Binding the thiamine biosynthesis protein ThiS from Aliiroseovarius posed a problem of mixed chemistry. The site combined nonpolar side chains on strands and loops with several glutamates and exposed backbone groups, and burying such a surface takes water away from atoms that still need polar partners.

The target sequence was: MNVIVNGKACDVSARTLADLMEELNFTSPFVATALNAEFIARELRADMWLVDGDQVEILAPMKGG

The starting design, an 89-residue minibinder, was: MTEEMLRKGLEEFLEFIEMLIEMFDGEAKKAFKEFAKELKPIIKEFNKLSGKGKMSKKALKRVAKKRRKLVRRFVRYILEKLAPYFNLQ

The two are predicted to dock like this:
């Protein structure tokens, strides 16, 4: 399945937004996600099924130090 | 989109912006403060409509559309101006 993550095309096996975060190793609790410009609360990510061509933002600030 | 999904999304969006305000200085901090200022009226509108009982499908779509427009601008700002400060794998 091909989705766009943070502006870049990715070929992924994930079926849900939660699975995608795990596949791409976004494990920090301080991460925000959007699916097709819908801001998705973390507790709902497992219920958000991906389709080919979906636009996903996974925003994980990198804290120095 | 349900009313509950929209509520949770609005709440987490504001919480995320407020966290970024505390993390960043200078122009980035100023920009995140402006995004928070734009989001708060959308939350106020949601709360007003939600406080009248079950929101209509039309009202949900209206609030969701406003939120989507703001999300697109917020994401664009981060990807274009702050890419080095985010893990964007």
């Amino acid at each position: 399945m091909n989705v766009i993550v943070n502006g870049k095309a990715c070929d992924v096996s994930a079926r849900t937004l939660a699975d995608l975060m795990e596949e791409l190793n976004f494990t920090s609790p301080f991460v925000a996600t959007a699916l097709n410009a819908e801001f998705i609360a973390r507790e709902l990510r497992a219920d958000m099924w991906l389709v080919d061509g979906d636009q996903v933002e996974i925003l994980a600030p990198m804290k120095g130090g | 989109m349900t009313e509950e999904m929209l509520r949770k999304g609005l709440e987490e969006f504001l919480e995320f912006i407020e966290m970024l305000i505390e993390m960043f200085d200078g122009e980035a901090k100023k920009a995140f403060k402006e995004f928070a200022k734009e989001l708060k009226p959308i939350i106020k509108e949601f709360n007003k409509l939600s406080g009248k009982g079950k929101m209509s499908k039309k009202a949900l779509k209206r609030v969701a559309k406003k939120r989507r427009k703001l999300v697109r601008r917020f994401v664009r700002y981060i990807l274009e101006k702050l890419a080095p400060y985010f893990n964007l794998q």

The binder met the target mainly through its first and third helices and its C-terminal loop. Each structure and effect described here came from computed predictions of the interface, and none was measured.

The first trial made E12M in helix 1, where the binder's glutamate lay against target F39 and A41 and hydrogen-bonded to the backbone of R42. Given this mutation, the variant was expected to fall short of the starting design in binding. Methionine touched target F39 and I40, but its side chain could not replace the hydrogen bond, a plausible cost. E12 stayed.

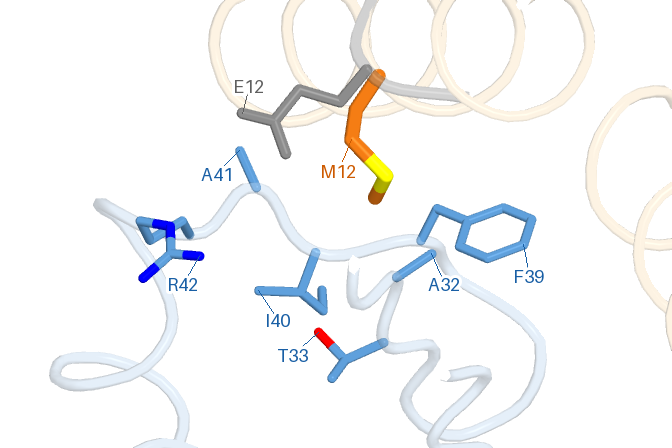
E12M beside target F39, I40, A41 and R42, with the old side chain gray, the new one orange and target residues blue. Each close-up shows one of several predicted models, with close polar atoms joined by dashes; the description keeps to bonds found in a majority of the models.

Trial 2 made R67Q in helix 3, replacing an arginine that formed a salt bridge with target E38. With this mutation, predicted binding got better. Glutamine only grazed target A37, E38 and F39. Binder F74 gained contact with target F39 as E12 lost it, and binder I78 eased away from target L59. A smaller, neutral residue may have let the helix settle differently, though the contacts gave no clear explanation. This became the best design so far.

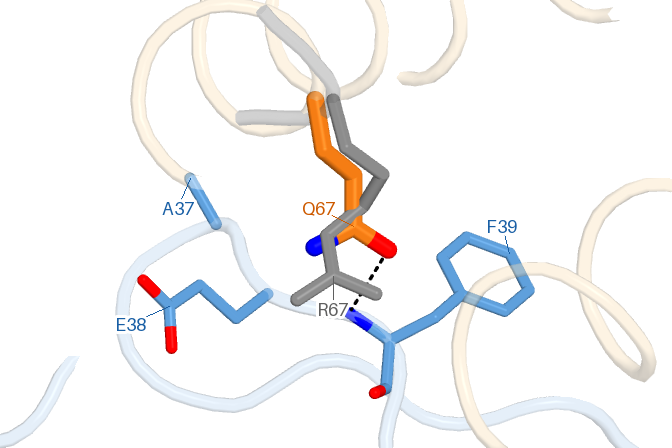
R67Q beside target A37, E38 and F39.

Trial 3 combined E12D, F13G and F86L. Binder E12 now had a salt bridge to target R45 alongside its backbone bond, F13 rested on target F39, and F86, in the terminal loop, covered target L59, A60 and P61. The predicted result was a poorer binder than the best design so far. D12 kept the backbone bond but lost the salt bridge, G13 scarcely reached F39, and L86 held only P61. All three side chains had shrunk, so any could have contributed, and none was kept.

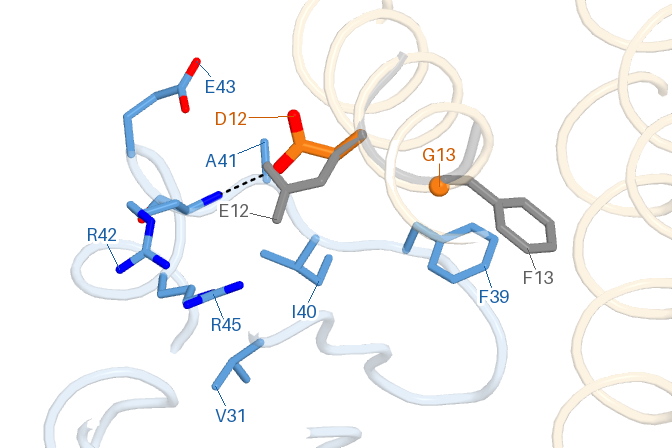
E12D and F13G near target F39, A41, R42, E43 and R45.

Trial 4 made F13M, Y85M and Q89V. Binder F13 touched target F39, Y85 at the end of helix 3 shared a backbone hydrogen bond with target M62, and the terminal Q89 brushed target L24 and F26. For this variant, the modelled strength of binding persisted. M13 still met F39, M85 kept the bond and touched target K63, and V89 lay on target V5 and F26. The added contacts brought no net benefit, and the mutations were set aside.

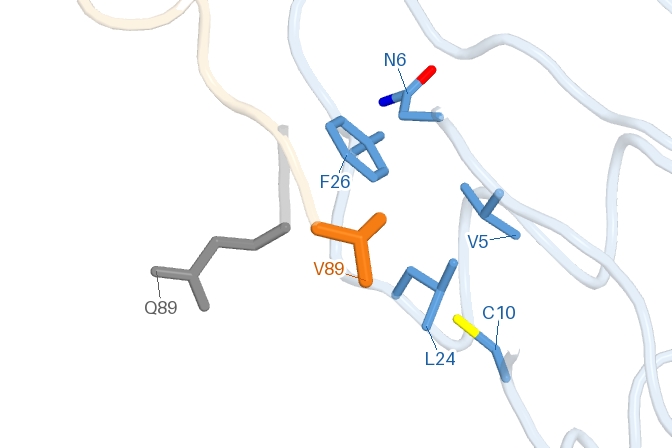
Q89V near target V5, L24 and F26.

Trial 5 made K8L, M19L and I43M. In helix 1, binder K8 lay along target E43 and L44, forming a salt bridge with E43, and M19 touched target F30. I43, in helix 2, had no lasting target contact. Introduced into the best design so far, these mutations produced no net change in predicted binding and were not retained. Both leucines preserved the packing and M43 stayed off the interface, suggesting that the salt bridge was dispensable.

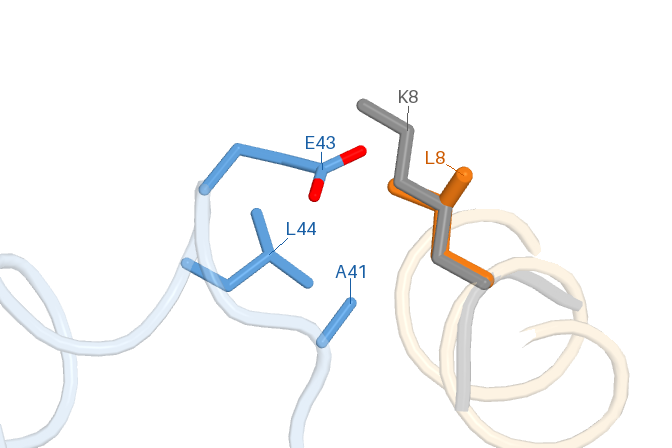
Binder K8L beside target A41, E43 and L44.

Trial 6, F13W, enlarged the binder ring that rested on target F39. Given this mutation, the variant was expected to equal the best design so far. Tryptophan also met F39, while binder F16 lost contact with that residue and Q67 gained contact with target E38. There seemed to be room for a larger ring but no reward for it, so F13 remained.

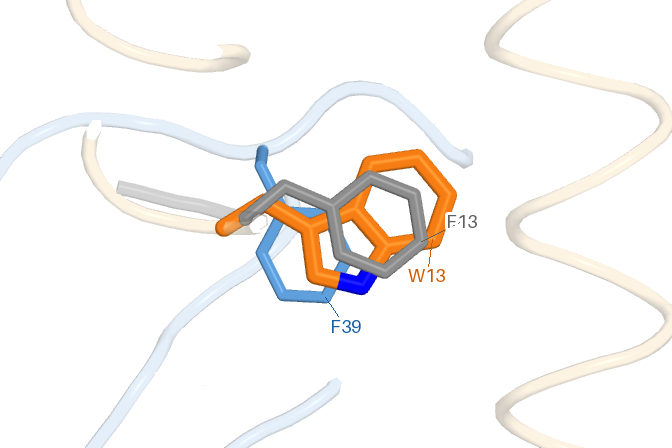
F13W beside target F39.

Trial 7 made Y85E, at the binder position whose backbone bonded to that of target M62. When it came to this mutation, computed binding stayed where it was. The bond survived, although binder N87 lost its packing against M62. As with the earlier methionine, a main-chain interaction appeared indifferent to the side chain. Y85 was retained.

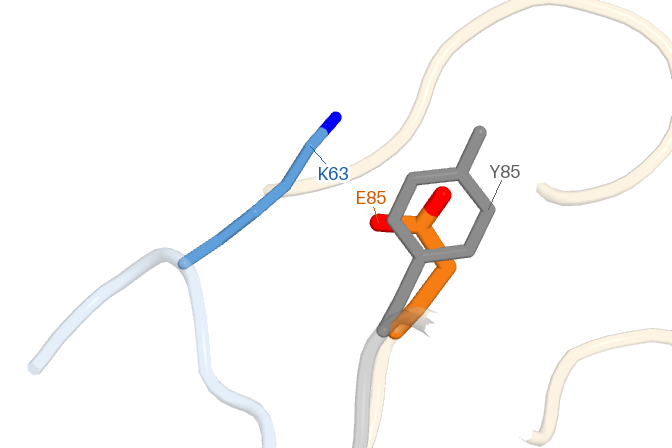
Y85E near target K63.

Trial 8 made F16Q, F86L and L88E. Binder F16 reached from helix 1 onto target A32, F39, L59 and P61, F86 covered target L59 through P61, and L88 touched target N6. The prediction was a far poorer binder than the best design so far. Q16 retained only A32 and L59, L86 only P61, and E88 no stable contact. Binder E12 also lost its bonds to target R42 and R45. Stripping two rings from one nonpolar patch probably mattered, but the effects could not be separated.

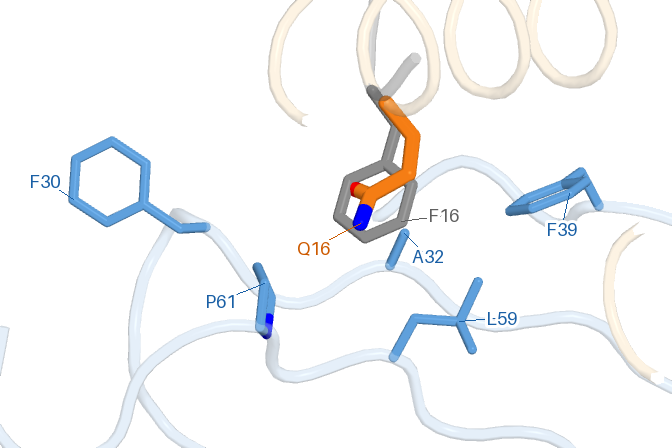
F16Q among target A32, F39, L59 and P61.

Trial 9 made K8M, M19L and I78V. Binder K8 paired with target E43 and touched L44, M19 met target F30, and I78 in helix 3 skimmed target L59. For this variant, predicted binding strength held steady. M8 lay against target A41, E43 and L44 without a salt bridge, while L19 and V78 behaved like their predecessors. These positions seemed tolerant of nonpolar substitutes, but nothing was carried forward.

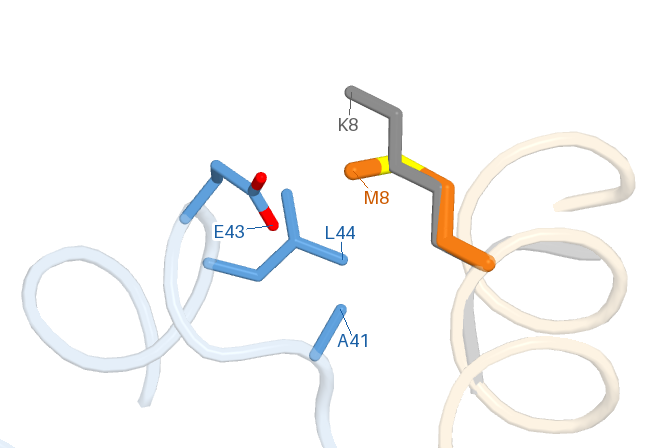
Binder K8M beside target A41, E43 and L44.

Trial 10 made K8A, F16L and F86L, changing the binder lysine beside target E43 and both phenylalanines over target L59 and P61. Introduced together, they produced a large loss in predicted binding. A8 hardly reached the target and L86 only grazed P61, whereas L16 kept all the neighbours of F16. Touching the same residues need not mean covering them equally well, so the smaller surface of leucine may have mattered at 16 as well as 86.

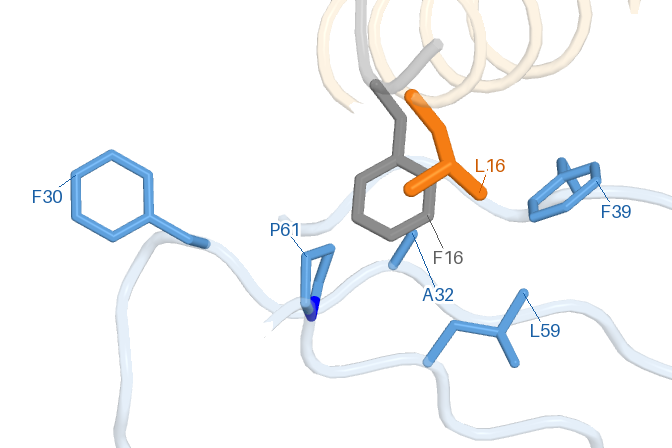
F16L among target F30, A32, F39, L59 and P61.

Trial 11 made V71M, L79H and N87D. In helix 3, binder V71 touched target A37 and F39, and L79 just reached target N6. In the loop, N87 lay against target F26 and M62 and shared a backbone bond with A60. Given these mutations, the variant was expected to surpass the best design so far. M71 extended its contacts to target A34, H79 met N6 and hydrogen-bonded to target E57, and D87 kept the contacts of asparagine. Binder Q67 also gained a bond to the backbone of target A37, while E12 regained target F39 and lost its salt bridge. Fuller packing and new hydrogen bonds were plausible causes, though no mutation was tested alone. All three joined R67Q in the best design so far.

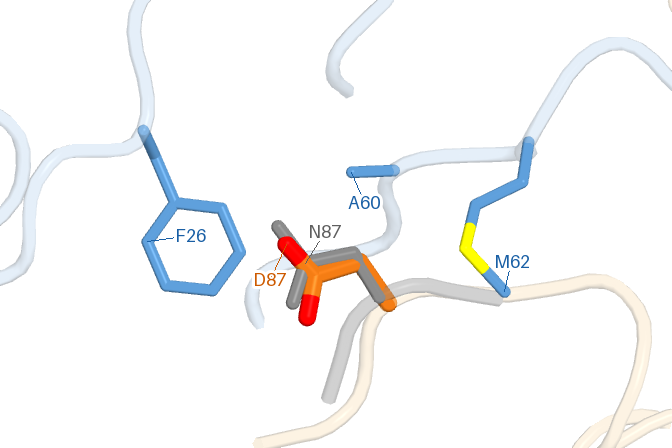
N87D beside target F26, A60 and M62.

Trial 12 made R68N in helix 3, where the arginine touched target A37 and formed a salt bridge with E38. With this mutation, modelled binding stayed level. Asparagine kept only the A37 contact, so this charge pair apparently added little, as often happens when water competes for both partners. R68 remained.

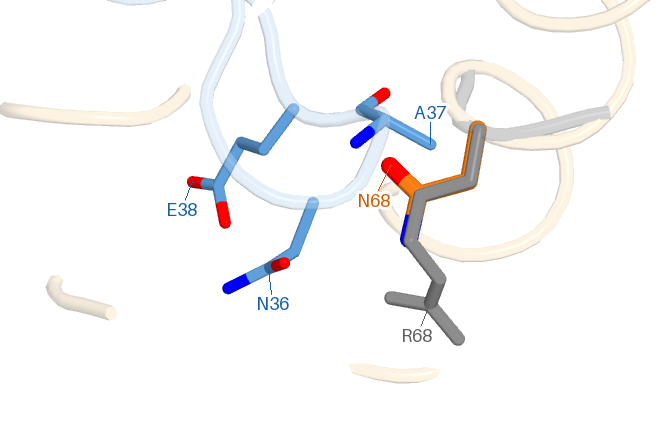
R68N near target N36, A37 and E38.

Trial 13 made G9W, D87V and Q89Y. Binder G9, in helix 1, lay just within reach of target F39 and A41, and D87 contacted target F26, A60 and M62. Q89 touched F26 and hydrogen-bonded to the target's K8 and L24 backbone. This combination was predicted to be a far poorer binder than the best design so far. W9 pressed against target E38 through A41 and M48, while binder M1, M5 and Q67 lost interactions in that region. V87 kept its contacts, but Y89 lost the hydrogen bonds. Tryptophan may have acted as a wedge, although the loop mutations could also have been responsible.

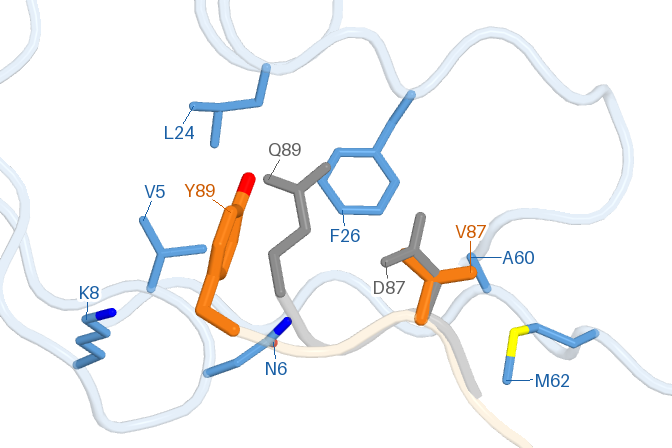
D87V and Q89Y near target K8, L24, F26, A60 and M62.

Trial 14 tested K8L alone, at the binder lysine that touched target L44 and paired with E43. For this variant, the computed strength of binding persisted. Leucine lay against both residues without the salt bridge, which supported the inference that charge contributed little here. The lysine was left in place.

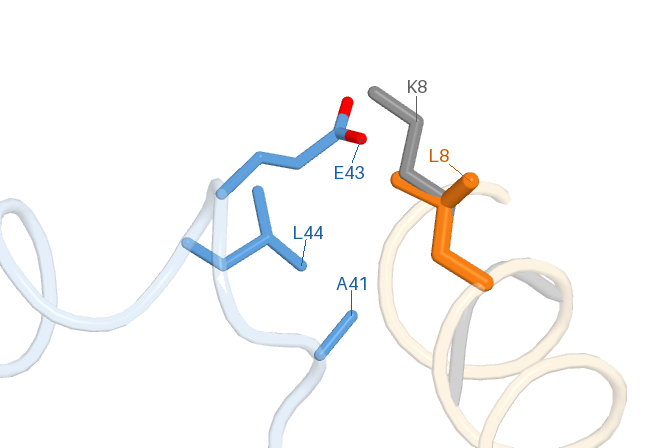
Binder K8L near target A41, E43 and L44.

Trial 15 made F86V, replacing the binder ring that spanned target L59, A60 and P61. Introduced into the best design so far, it produced a loss in predicted binding. Valine reached only L59, and binder Q67 lost its bond to target A37. This single mutation implicated position 86 directly, probably because a short, branched side chain could not cover the patch.

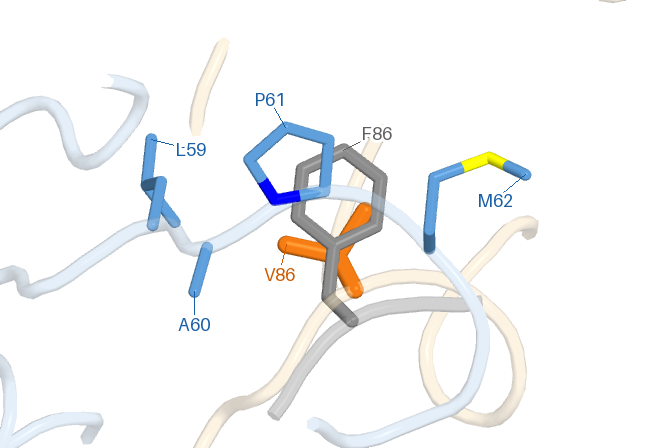
F86V beside target L59, A60, P61 and M62.

Trial 16 made E12D, M19L and H79N. Binder E12 bonded to the backbone of target R42, M19 touched target F30, and H79 engaged target N6 and E57. Given these mutations, the variant was expected to fall short of the best design so far. D12 lost the backbone bond and sat near the like charge of target E43, N79 had no lasting contact, and L19 still met F30. Since M19L had appeared in two neutral variants, the shortened polar residues were the likelier causes.

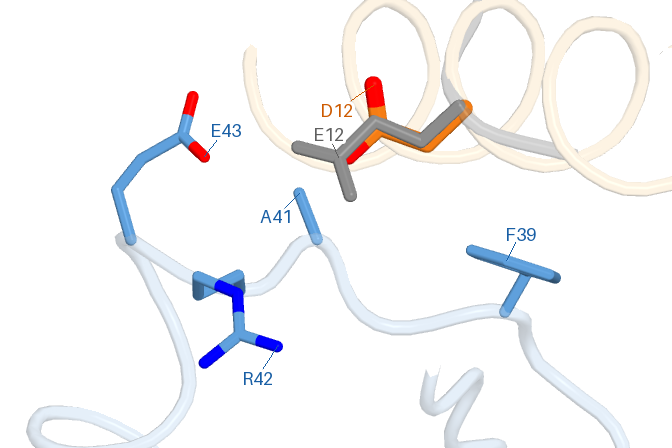
E12D near target F39, A41, R42 and E43.

Trial 17 made E12Y, R72H and F86M. Binder E12 contacted target F39, A41 and R42, R72 in helix 3 touched target A37, and F86 covered target L59 through P61. When it came to these mutations, predicted binding got much worse. Y12 exchanged the R42 bond for bonds to target R45 and the V31 backbone, H72 kept A37, and M86 lost A60. The new hydrogen bonds apparently did not compensate for what was lost, though the blame could not be assigned to one position.

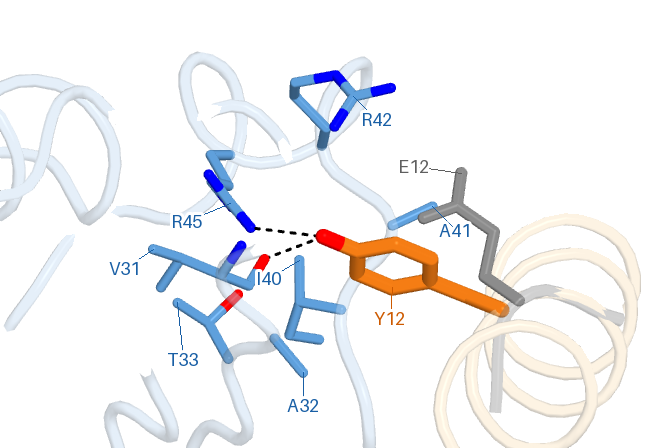
E12Y among target V31, A32, I40, A41, R42 and R45.

Trial 18 made F16L, Y85E and D87Y. Binder F16 covered target A32, F39, L59 and P61, while the backbones of Y85 and D87 bonded to target M62 and A60, respectively. The forecast was a far poorer binder than the best design so far. L16 lost L59 and P61, and Y87 shifted to target N6 and L59, giving up the A60 bond. E85 kept its bond and had been neutral alone, which pointed to positions 16 and 87.

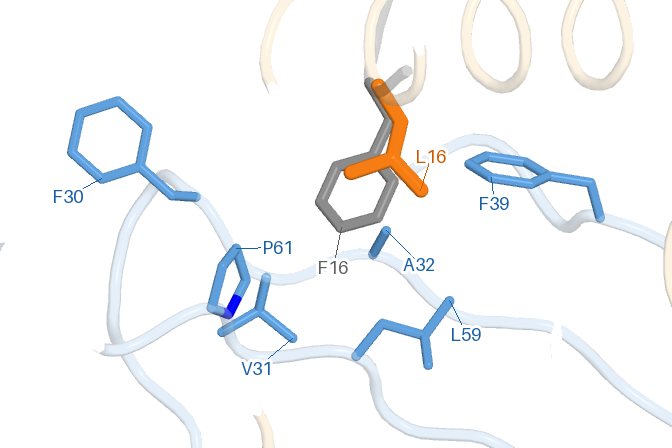
F16L near target A32, F39, L59 and P61.

The best design overall came from trial 11 and carried R67Q, V71M, L79H and N87D. It was predicted to bind far better than the starting design, with a confidently modelled interface.

Its sequence was: MTEEMLRKGLEEFLEFIEMLIEMFDGEAKKAFKEFAKELKPIIKEFNKLSGKGKMSKKALKRVAKKQRKLMRRFVRYIHEKLAPYFDLQ

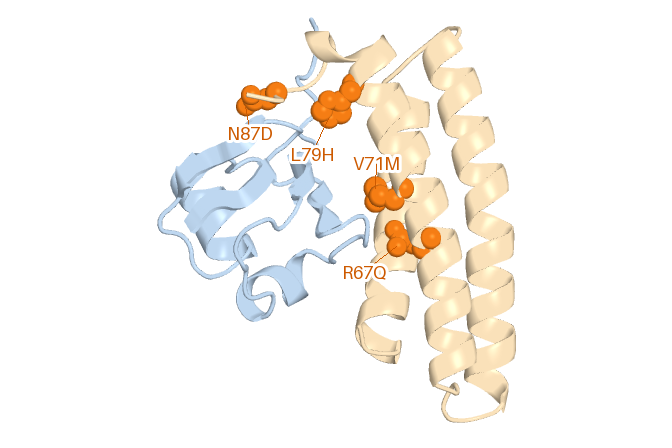
The whole final complex, with the target pale blue, the binder pale orange and side chains that differ from the start as orange spheres.

Taken together, the predictions favored phenylalanine at binder positions 16 and 86, covering the nonpolar patch around target L59 and P61. Every variant that replaced either fared worse, although only 86 was tested alone. They also favored glutamate at binder position 12, reaching the backbone of target R42, and a terminal loop whose backbone paired with target A60 and M62. Along helix 3, glutamine was preferred to arginine at 67, while methionine at 71 and a hydrogen-bonding histidine at 79 were favored as a set with aspartate at 87.

Binder positions 8, 68 and 85 tolerated quite different side chains, 13 and 19 accepted other sizeable nonpolar ones, and the salt bridges to target E38 and E43 appeared dispensable. The predictions argued against shrinking the two central rings or shortening the polar residues at 12 and 79, and, less certainly, against placing bulky aromatics at binder positions 9, 87 and 89.